Mutating a minibinder against a helix-turn-helix transcriptional regulator

The target is a helix-turn-helix transcriptional regulator from Parasphingorhabdus sp., possibly a single domain of it: MDIRLKLASNTRYYRERLGLSQEAIAVKIGADRAYVSLIERGKQNMTLVRLAELADALGVDATDLIATPQKPEQD

The starting binder, our first baseline: DEYEDLSPEEKEMLNFNVKLAMRILDRLAPGSSREELLELIGWLVQAGERDLSEKAADRFFELMHEYVRKNYGVSKKELEKYVKKFENF

A model of the two together, with the target as the first chain:
């Protein structure tokens, strides 16, 4: 699985687990909602600083965001 | 001294990216096939270079190459190939 697809799946999973909208996460990391949407669609070229910021906003470690997802989305 | 040309901000970000990349790599490497390991390394290096000035990015690549060569047997040619794979995503 492409790492950007792993990031997309994990970001959505942890965000939904917290009950947060894409906008809420975007505010936490100082980005707009479109940025978070691109991440969750596997279309954002990440930087390591942004990866760390996203992990912090989601209350997880950066490794959790790029690890193999435990359960694929049903969508 | 070459790294003395880096600003304090450049040095701080370089050190942050090196530490983060190495930590992620070491945590995920034990469960990875060789191909998955090379892809992870290439992605981490490319993602880290995107944070950095050209000079700091060159230094980052050198530090990461030395680390992965020593710890994972990854050649410079292999590293360059997989970093390039993620250049235009």
């Amino acid at each position: 699985m492409d790492i950007r697809l792993k990031l997309a799946s994990n970001t959505r999973y942890y965000r939904e687990r917290l009950g947060l909208s894409q906008e809420a996460i975007a505010v936490k990391i100082g980005a707009d909602r479109a940025y978070v949407s691109l991440i969750e669609r596997g279309k954002q070229n990440m930087t390591l600083v942004r990866l760390a910021e996203l992990a912090d906003a989601l209350g997880v470690d950066a490794t959790d965001l790029i690890a193999t997802p435990q359960k694929p989305e049903q969508d | 001294d070459e790294y003395e040309d880096l600003s304090p901000e450049e040095k701080e970000m370089l050190n942050f990216n090196v530490k983060l990349a190495m930590r992620i790599l070491d945590r995920l490497a034990p469960g990875s096939s060789r191909e998955e390991l090379l892809e992870l390394i290439g992605w981490l290096v490319q993602a880290g270079e995107r944070d950095l000035s050209e000079k700091a990015a060159d230094r980052f690549f050198e530090l990461m190459h030395e680390y992965v060569r020593k710890n994972y047997g990854v050649s410079k040619k292999e590293l360059e190939k997989y970093v390039k794979k993620f250049e235009n995503f």

All structures here are computed, and every statement about binding is a prediction drawn from a modelled interface, not a measurement.

Problem. What does L20V+A21I do in the binder's first helix?

Solution. Predicted binding is essentially unchanged, and the baseline stays. Val20 loses the contact Leu20 makes with target Leu48, while Ile21 reaches that residue better than alanine does. The hydrophobic loss and gain may cancel.

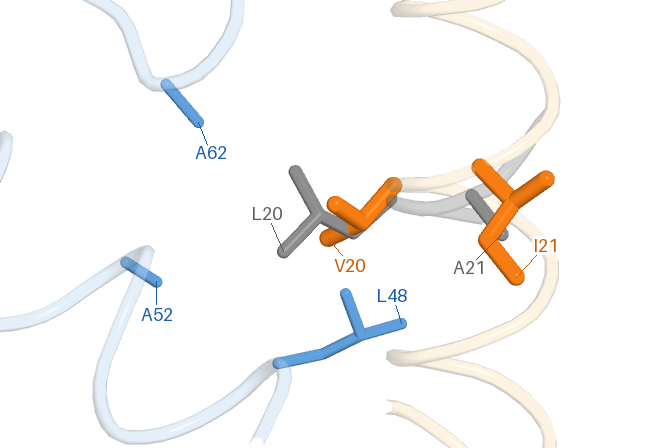
L20V+A21I near target Leu48, Ala52 and Ala62, with old side chains gray, new ones orange and target residues blue. Only one of the repeated predictions is pictured each time, with dashes for its possible hydrogen bonds; the text goes by what most predictions agree on, which may be fewer bonds.

Problem. How does N17M+A21L+G48K, across the first two helices, fare?

Solution. Predicted binding is much weaker, so it is dropped. Met17 still meets target Leu48, but Leu21 has no stable contact and Lys48 only grazes target Thr47. Binder Arg50 loses its hold on target Asn45 and the Met46 backbone. Lysine may crowd a spot suited to tiny glycine.

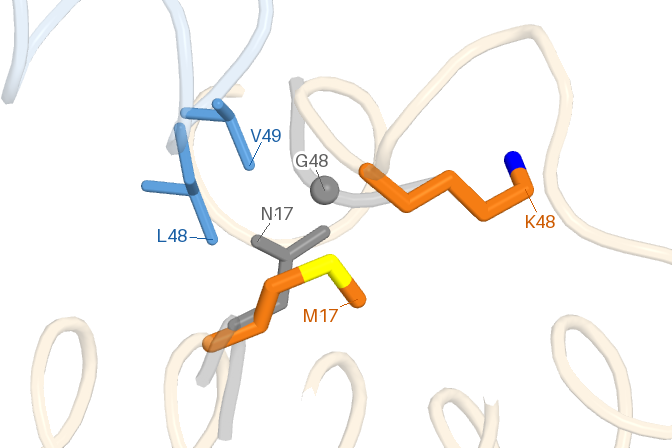
N17M and G48K near target Leu48 and Val49.

Problem. What follows from L44F+A47Y+R50N in the second helix?

Solution. The modelled interface deteriorates sharply. Phe44 gains contact with target Leu48 and Ile66, but Tyr47 trades alanine's backbone hydrogen bond with Leu48 for a bond to target Asn45. Short Asn50 loses arginine's bond to the target Met46 backbone. Tyrosine is probably too bulky for so close an approach.

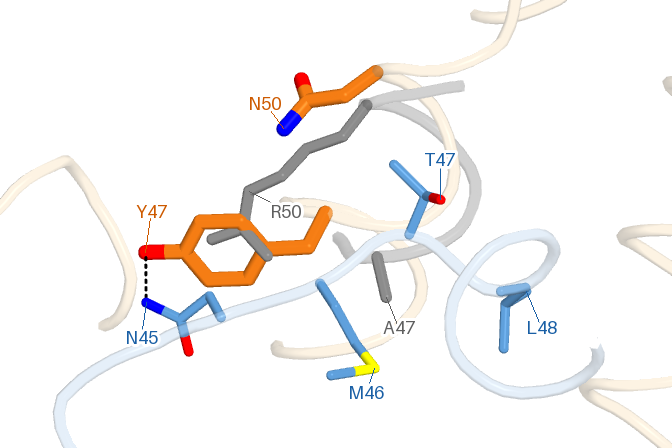
A47Y and R50N near target Asn45, Met46, Thr47 and Leu48.

Problem. What about L40M+L44V+R50P in the same helix?

Solution. The modelled interaction gets weaker. Met40 preserves contact with target Ile3, and Val44 remains marginal. Pro50 touches target Thr47 but gives up Asn45 and the bond to Met46. Proline has no hydrogen-bond donor and may also strain the helix.

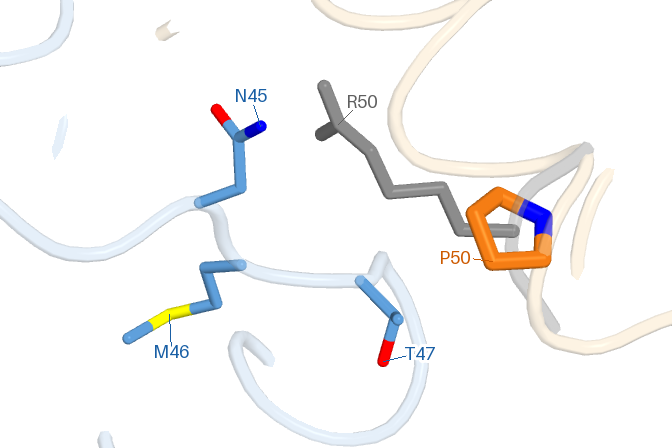
R50P near target Asn45, Met46 and Thr47.

Problem. How does M13I+R50T, with a mutation in each of these helices, compare?

Solution. It is computed to be unfavorable. Ile13 loses methionine's contact with target Val49, and Thr50 retains only target Thr47. Binder Asp51 also loses its hydrogen bonds to Thr47 and the backbone of target Leu48 and Val49. Both replacements may lack the necessary reach.

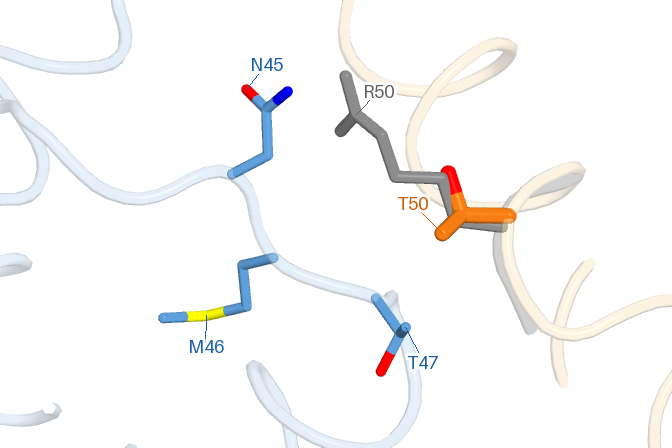
R50T near target Asn45, Met46 and Thr47.

Problem. What happens with S7T+W43F+K76R, in a loop, the second helix and the fourth?

Solution. The step is predicted to be tolerated, without gain, so the baseline stands. Phe43 keeps tryptophan's contacts with target Ile3 and Ile66 but not Met46 or Leu51. A smaller ring seems adequate on this hydrophobic patch. Binder positions 7 and 76 make no lasting contact.

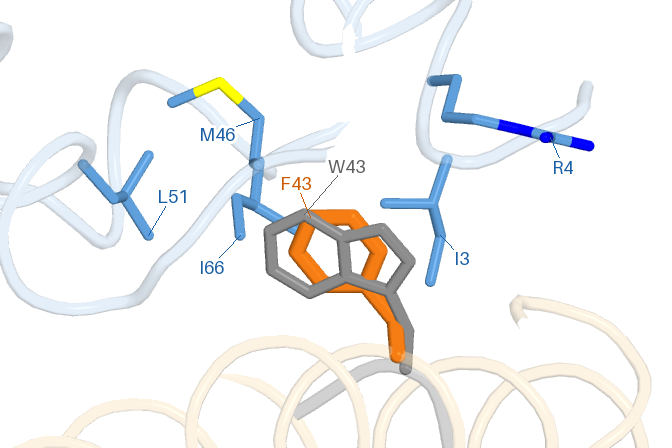
W43F near target Ile3, Arg4, Met46, Leu51 and Ile66.

Problem. What if the ring swap accompanies two loop mutations, as D1S+S32L+W43F?

Solution. Predicted binding is stronger, and this becomes the baseline. Phe43 again rests on target Ile3 and Ile66, and binder Asn88 gains a hydrogen bond to target Asn45. Positions 1 and 32 have no stable contact before or after. Since the previous step also includes W43F, that mutation cannot simply take the credit.

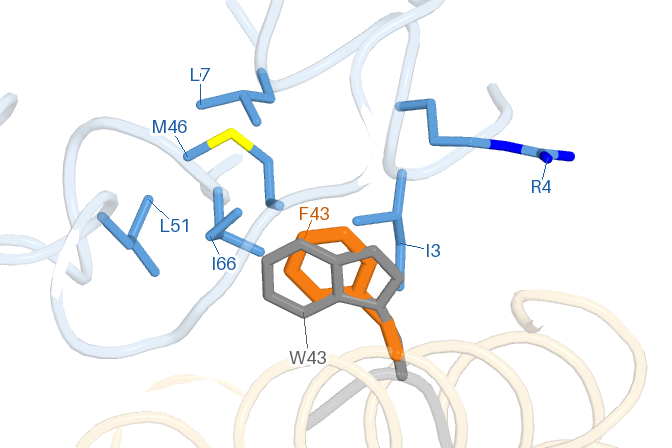
W43F near target Ile3, Arg4, Leu7, Met46, Leu51 and Ile66.

Problem. What does N17G+K77E do in the first and fourth helices?

Solution. The modelled interaction holds about level, and the baseline stays. Gly17 gives up most of asparagine's contact with target Leu48, suggesting that this side chain contributes little. Position 77 stays off the interface.

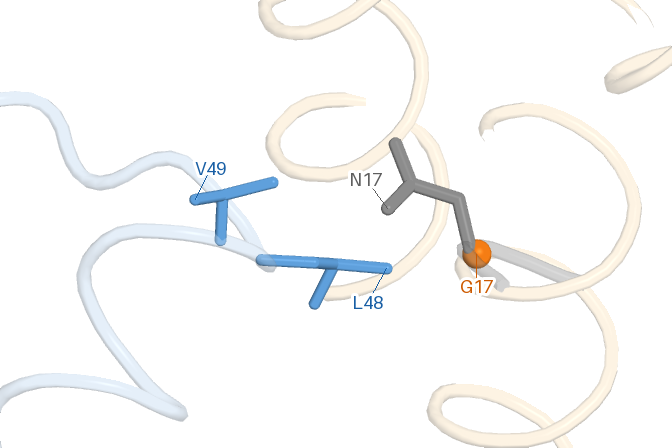
N17G near target Leu48 and Val49.

Problem. And N17Q+K85L in those same helices?

Solution. Predicted binding is weaker. Gln17 still meets target Leu48, while Leu85 loses lysine's faint contact with target Arg4. Binder Phe16 leaves target Ala52, and binder Asp51 loses its bonds to the backbone of target Leu48 and Val49. The longer glutamine may displace its surroundings.

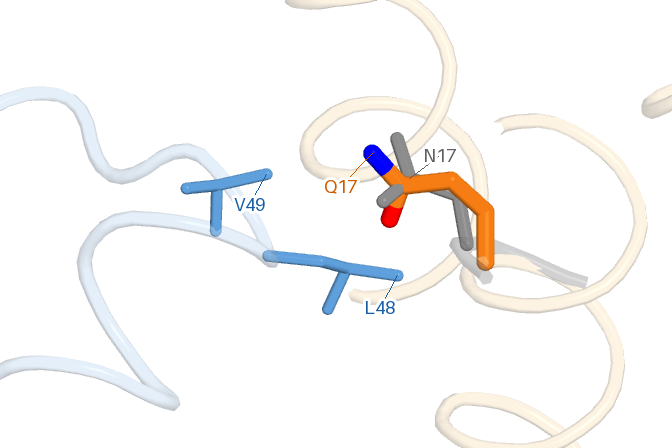
N17Q near target Leu48 and Val49.

Problem. What comes of G31S+S33N, where the first helix runs into a loop?

Solution. The modelled interface improves, and both mutations join the baseline. Neither position contacts the target steadily, before or after. Binder Phe43 gains target Arg4, while binder Asn88 loses its hydrogen bond to target Asn45. These contacts do not readily explain the improvement.

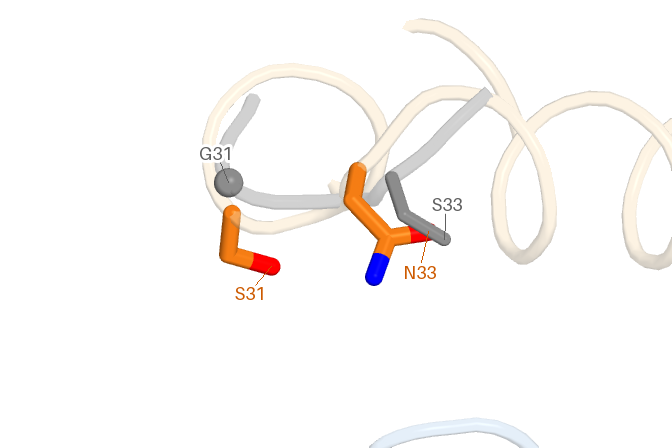
G31S+S33N, with no target residue close enough to draw.

Problem. How does N17D+L44W+F89H, spanning two helices and the tail, perform?

Solution. It is predicted to be highly damaging. Asp17 stays against hydrophobic target Leu48, a poor partner for a charge. Trp44 spreads over target Ile3, Leu7, Met46, Leu48, Leu51 and Ile66, but binder Phe43 loses Met46 and Ile66, suggesting competition for space. His89 keeps the backbone bond to target Asn45 while losing phenylalanine's contacts with Arg4, Lys43 and Gln44.

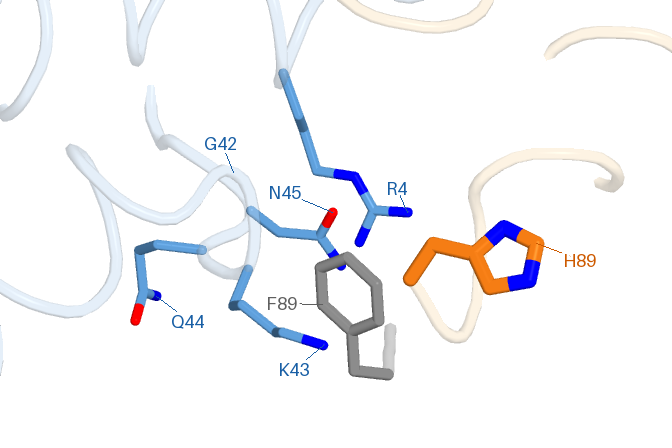
F89H near target Arg4, Gly42, Lys43, Gln44 and Asn45.

Problem. What is the effect of N17M+L40W+R50L in the first two helices?

Solution. The modelled interaction gets far weaker. Met17 adds target Val49 and Trp40 adds target Ile66, yet binder Phe43 loses target Arg4, Met46 and Ile66. Nonpolar Leu50 cannot reproduce arginine's bond to the Met46 backbone. Extra hydrophobic contact apparently does not compensate.

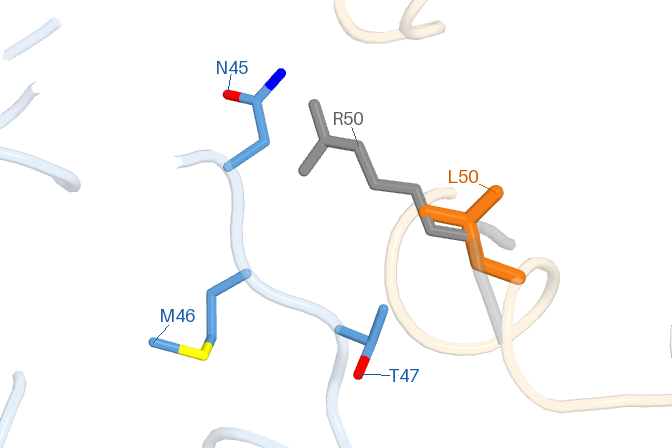
R50L near target Asn45, Met46 and Thr47.

Problem. What does E87H+F89P do to the binder's tail?

Solution. Predicted binding weakens. His87 loses glutamate's glancing contact with target Asn45. Pro89 retains target Arg4 but loses Lys43, Gln44 and the backbone bond to Asn45, plausibly because proline is compact and constrains the chain.

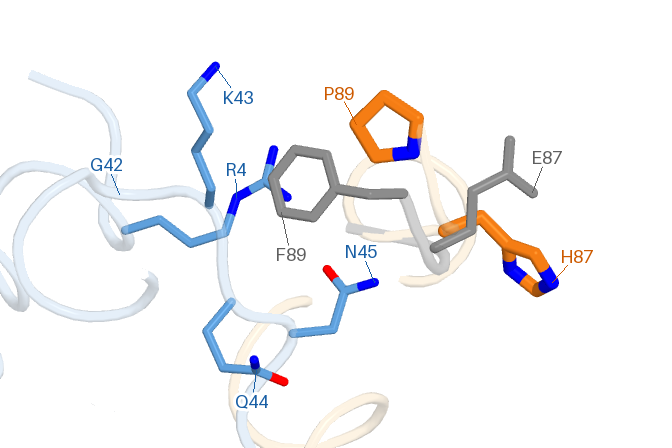
F89P and E87H near target Arg4, Gly42, Lys43, Gln44 and Asn45.

Problem. How does L28I+F43D, in the first and second helices, turn out?

Solution. It is computed to be strongly unfavorable. Ile28 keeps target Ile66 but loses Ala67. Asp43 bonds to the target Ile3 backbone, but abandons Arg4, Met46 and Ile66 and lies near target Asp2. Lost hydrophobic cover and like-charge repulsion probably both cost.

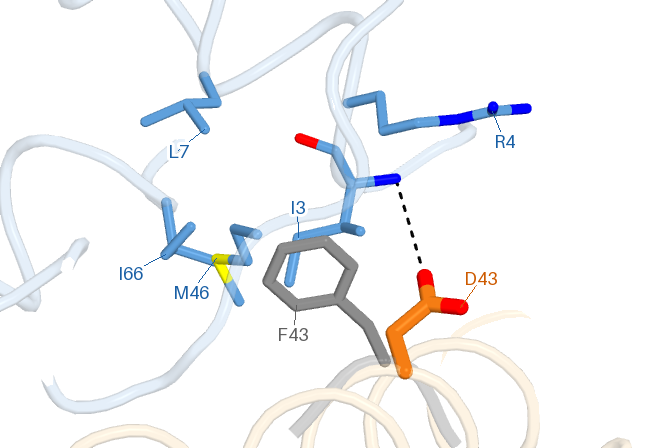
F43D near target Ile3, Arg4, Leu7, Met46 and Ile66.

Problem. What results from I24K+R50K, again in those helices?

Solution. Predicted binding is much weaker. The variant has no reliable placement on the target, so its contacts are unknown. Lys24 may put a charge where isoleucine meets target Ala62, and Lys50 may miss arginine's bond to target Met46, but both ideas are conjecture.

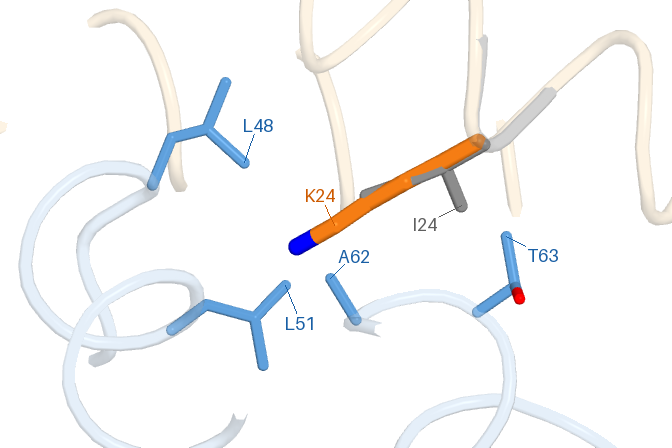
I24K near target Leu48, Leu51, Ala62 and Thr63, with the variant laid onto the earlier design's pose.

Problem. What about R23V+D51N+F89H, in both helices and the tail?

Solution. The modelled interface deteriorates severely. Val23 forfeits the salt bridge to target Asp61. Asn51 still touches target Thr47 but loses aspartate's hydrogen bonds to it and to the Leu48 and Val49 backbone, whose amide groups probably prefer a charged acceptor. His89 has no stable contact.

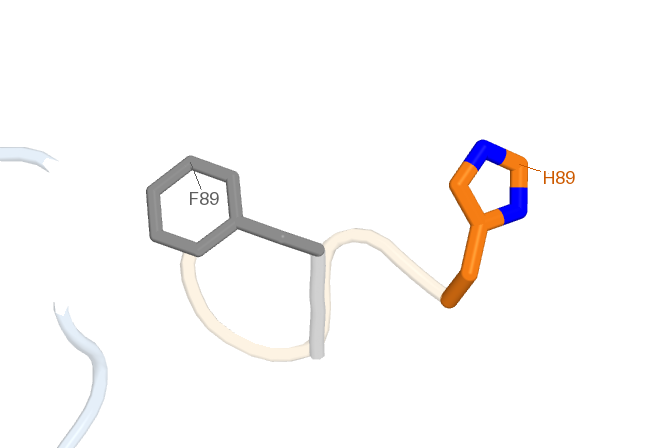
F89H, with the old binder laid onto the new pose and no target residue close enough to draw.

Problem. How does F43V+R50T+F89E, in the second helix and tail, fare?

Solution. The step is predicted to be very damaging. Val43 reaches only target Ile3, and Thr50 only target Thr47. Glu89 forms a salt bridge with target Arg4 and keeps the backbone bond to Asn45, but loses Lys43 and Gln44. The charge pair seemingly cannot offset these losses.

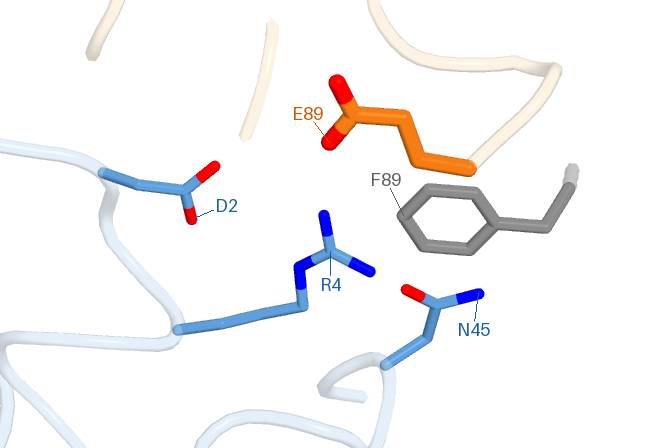
F89E near target Asp2, Arg4 and Asn45, with the old binder laid onto the new pose.

Problem. What does F16Y+I24N+F89N do in the first helix and tail?

Solution. The modelled interaction gets much weaker. Tyr16 keeps target Val49 but loses Ala52. Asn24 leaves target Ala62 for Ile66 and Thr63, bonding to the latter's backbone. Asn89 touches only target Asn45, without its backbone bond. These sites may prefer nonpolar side chains.

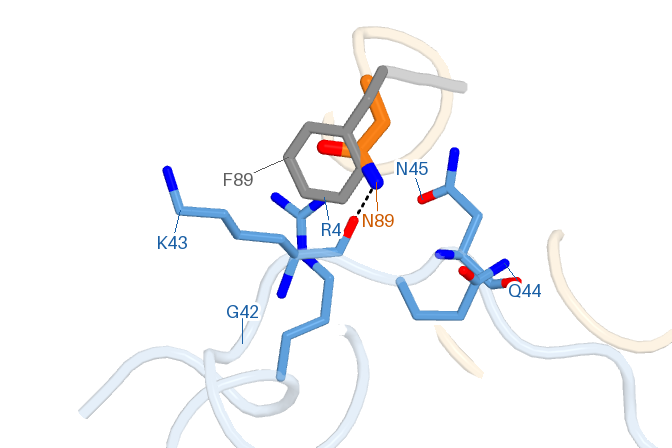
F89N near target Arg4, Gly42, Lys43, Gln44 and Asn45.

The best design carries D1S+G31S+S32L+S33N+W43F and is predicted to bind more strongly than the start, with a confidently modelled interface: SEYEDLSPEEKEMLNFNVKLAMRILDRLAPSLNREELLELIGFLVQAGERDLSEKAADRFFELMHEYVRKNYGVSKKELEKYVKKFENF

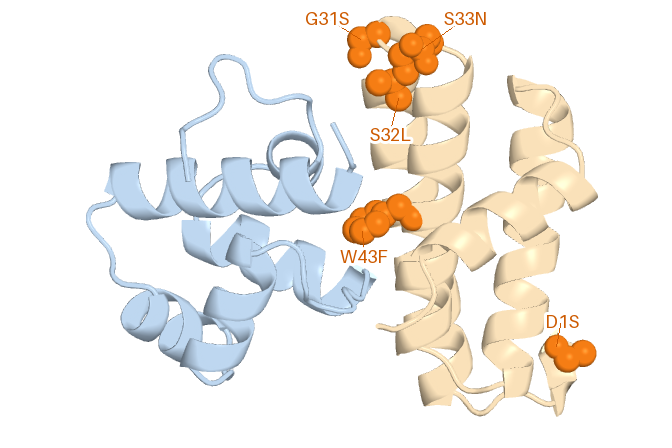
The final complex, with the target pale blue, the binder pale orange and side chains that differ from the start as orange spheres.

What does this target want? Every step combines mutations, so single-position preferences are inferences. The predictions favor hydrophobic cover from binder Met13, Phe16, Leu20, Ile24 and Leu28 over target Val49, Ala52, Leu48, Ala62, Ile66 and Ala67. They also favor Leu40 against target Ile3, an aromatic ring at binder position 43 over target Ile3, Met46 and Ile66, and Phe89 beside target Arg4, Lys43 and Gln44.

The favored polar anchors are binder Arg50, reaching the target Met46 backbone, and Asp51, bonding to target Thr47 and the Leu48 and Val49 backbone. Small Ala47 permits a close backbone approach, and Arg23 pairs with target Asp61. Every variant replacing binder Arg50 or Phe89 is predicted to bind more weakly. The predictions also discourage added bulk at binder positions 40, 44, 47 and 48, an acidic or small residue at 43, and polar residues at 24, even when these bring new contacts.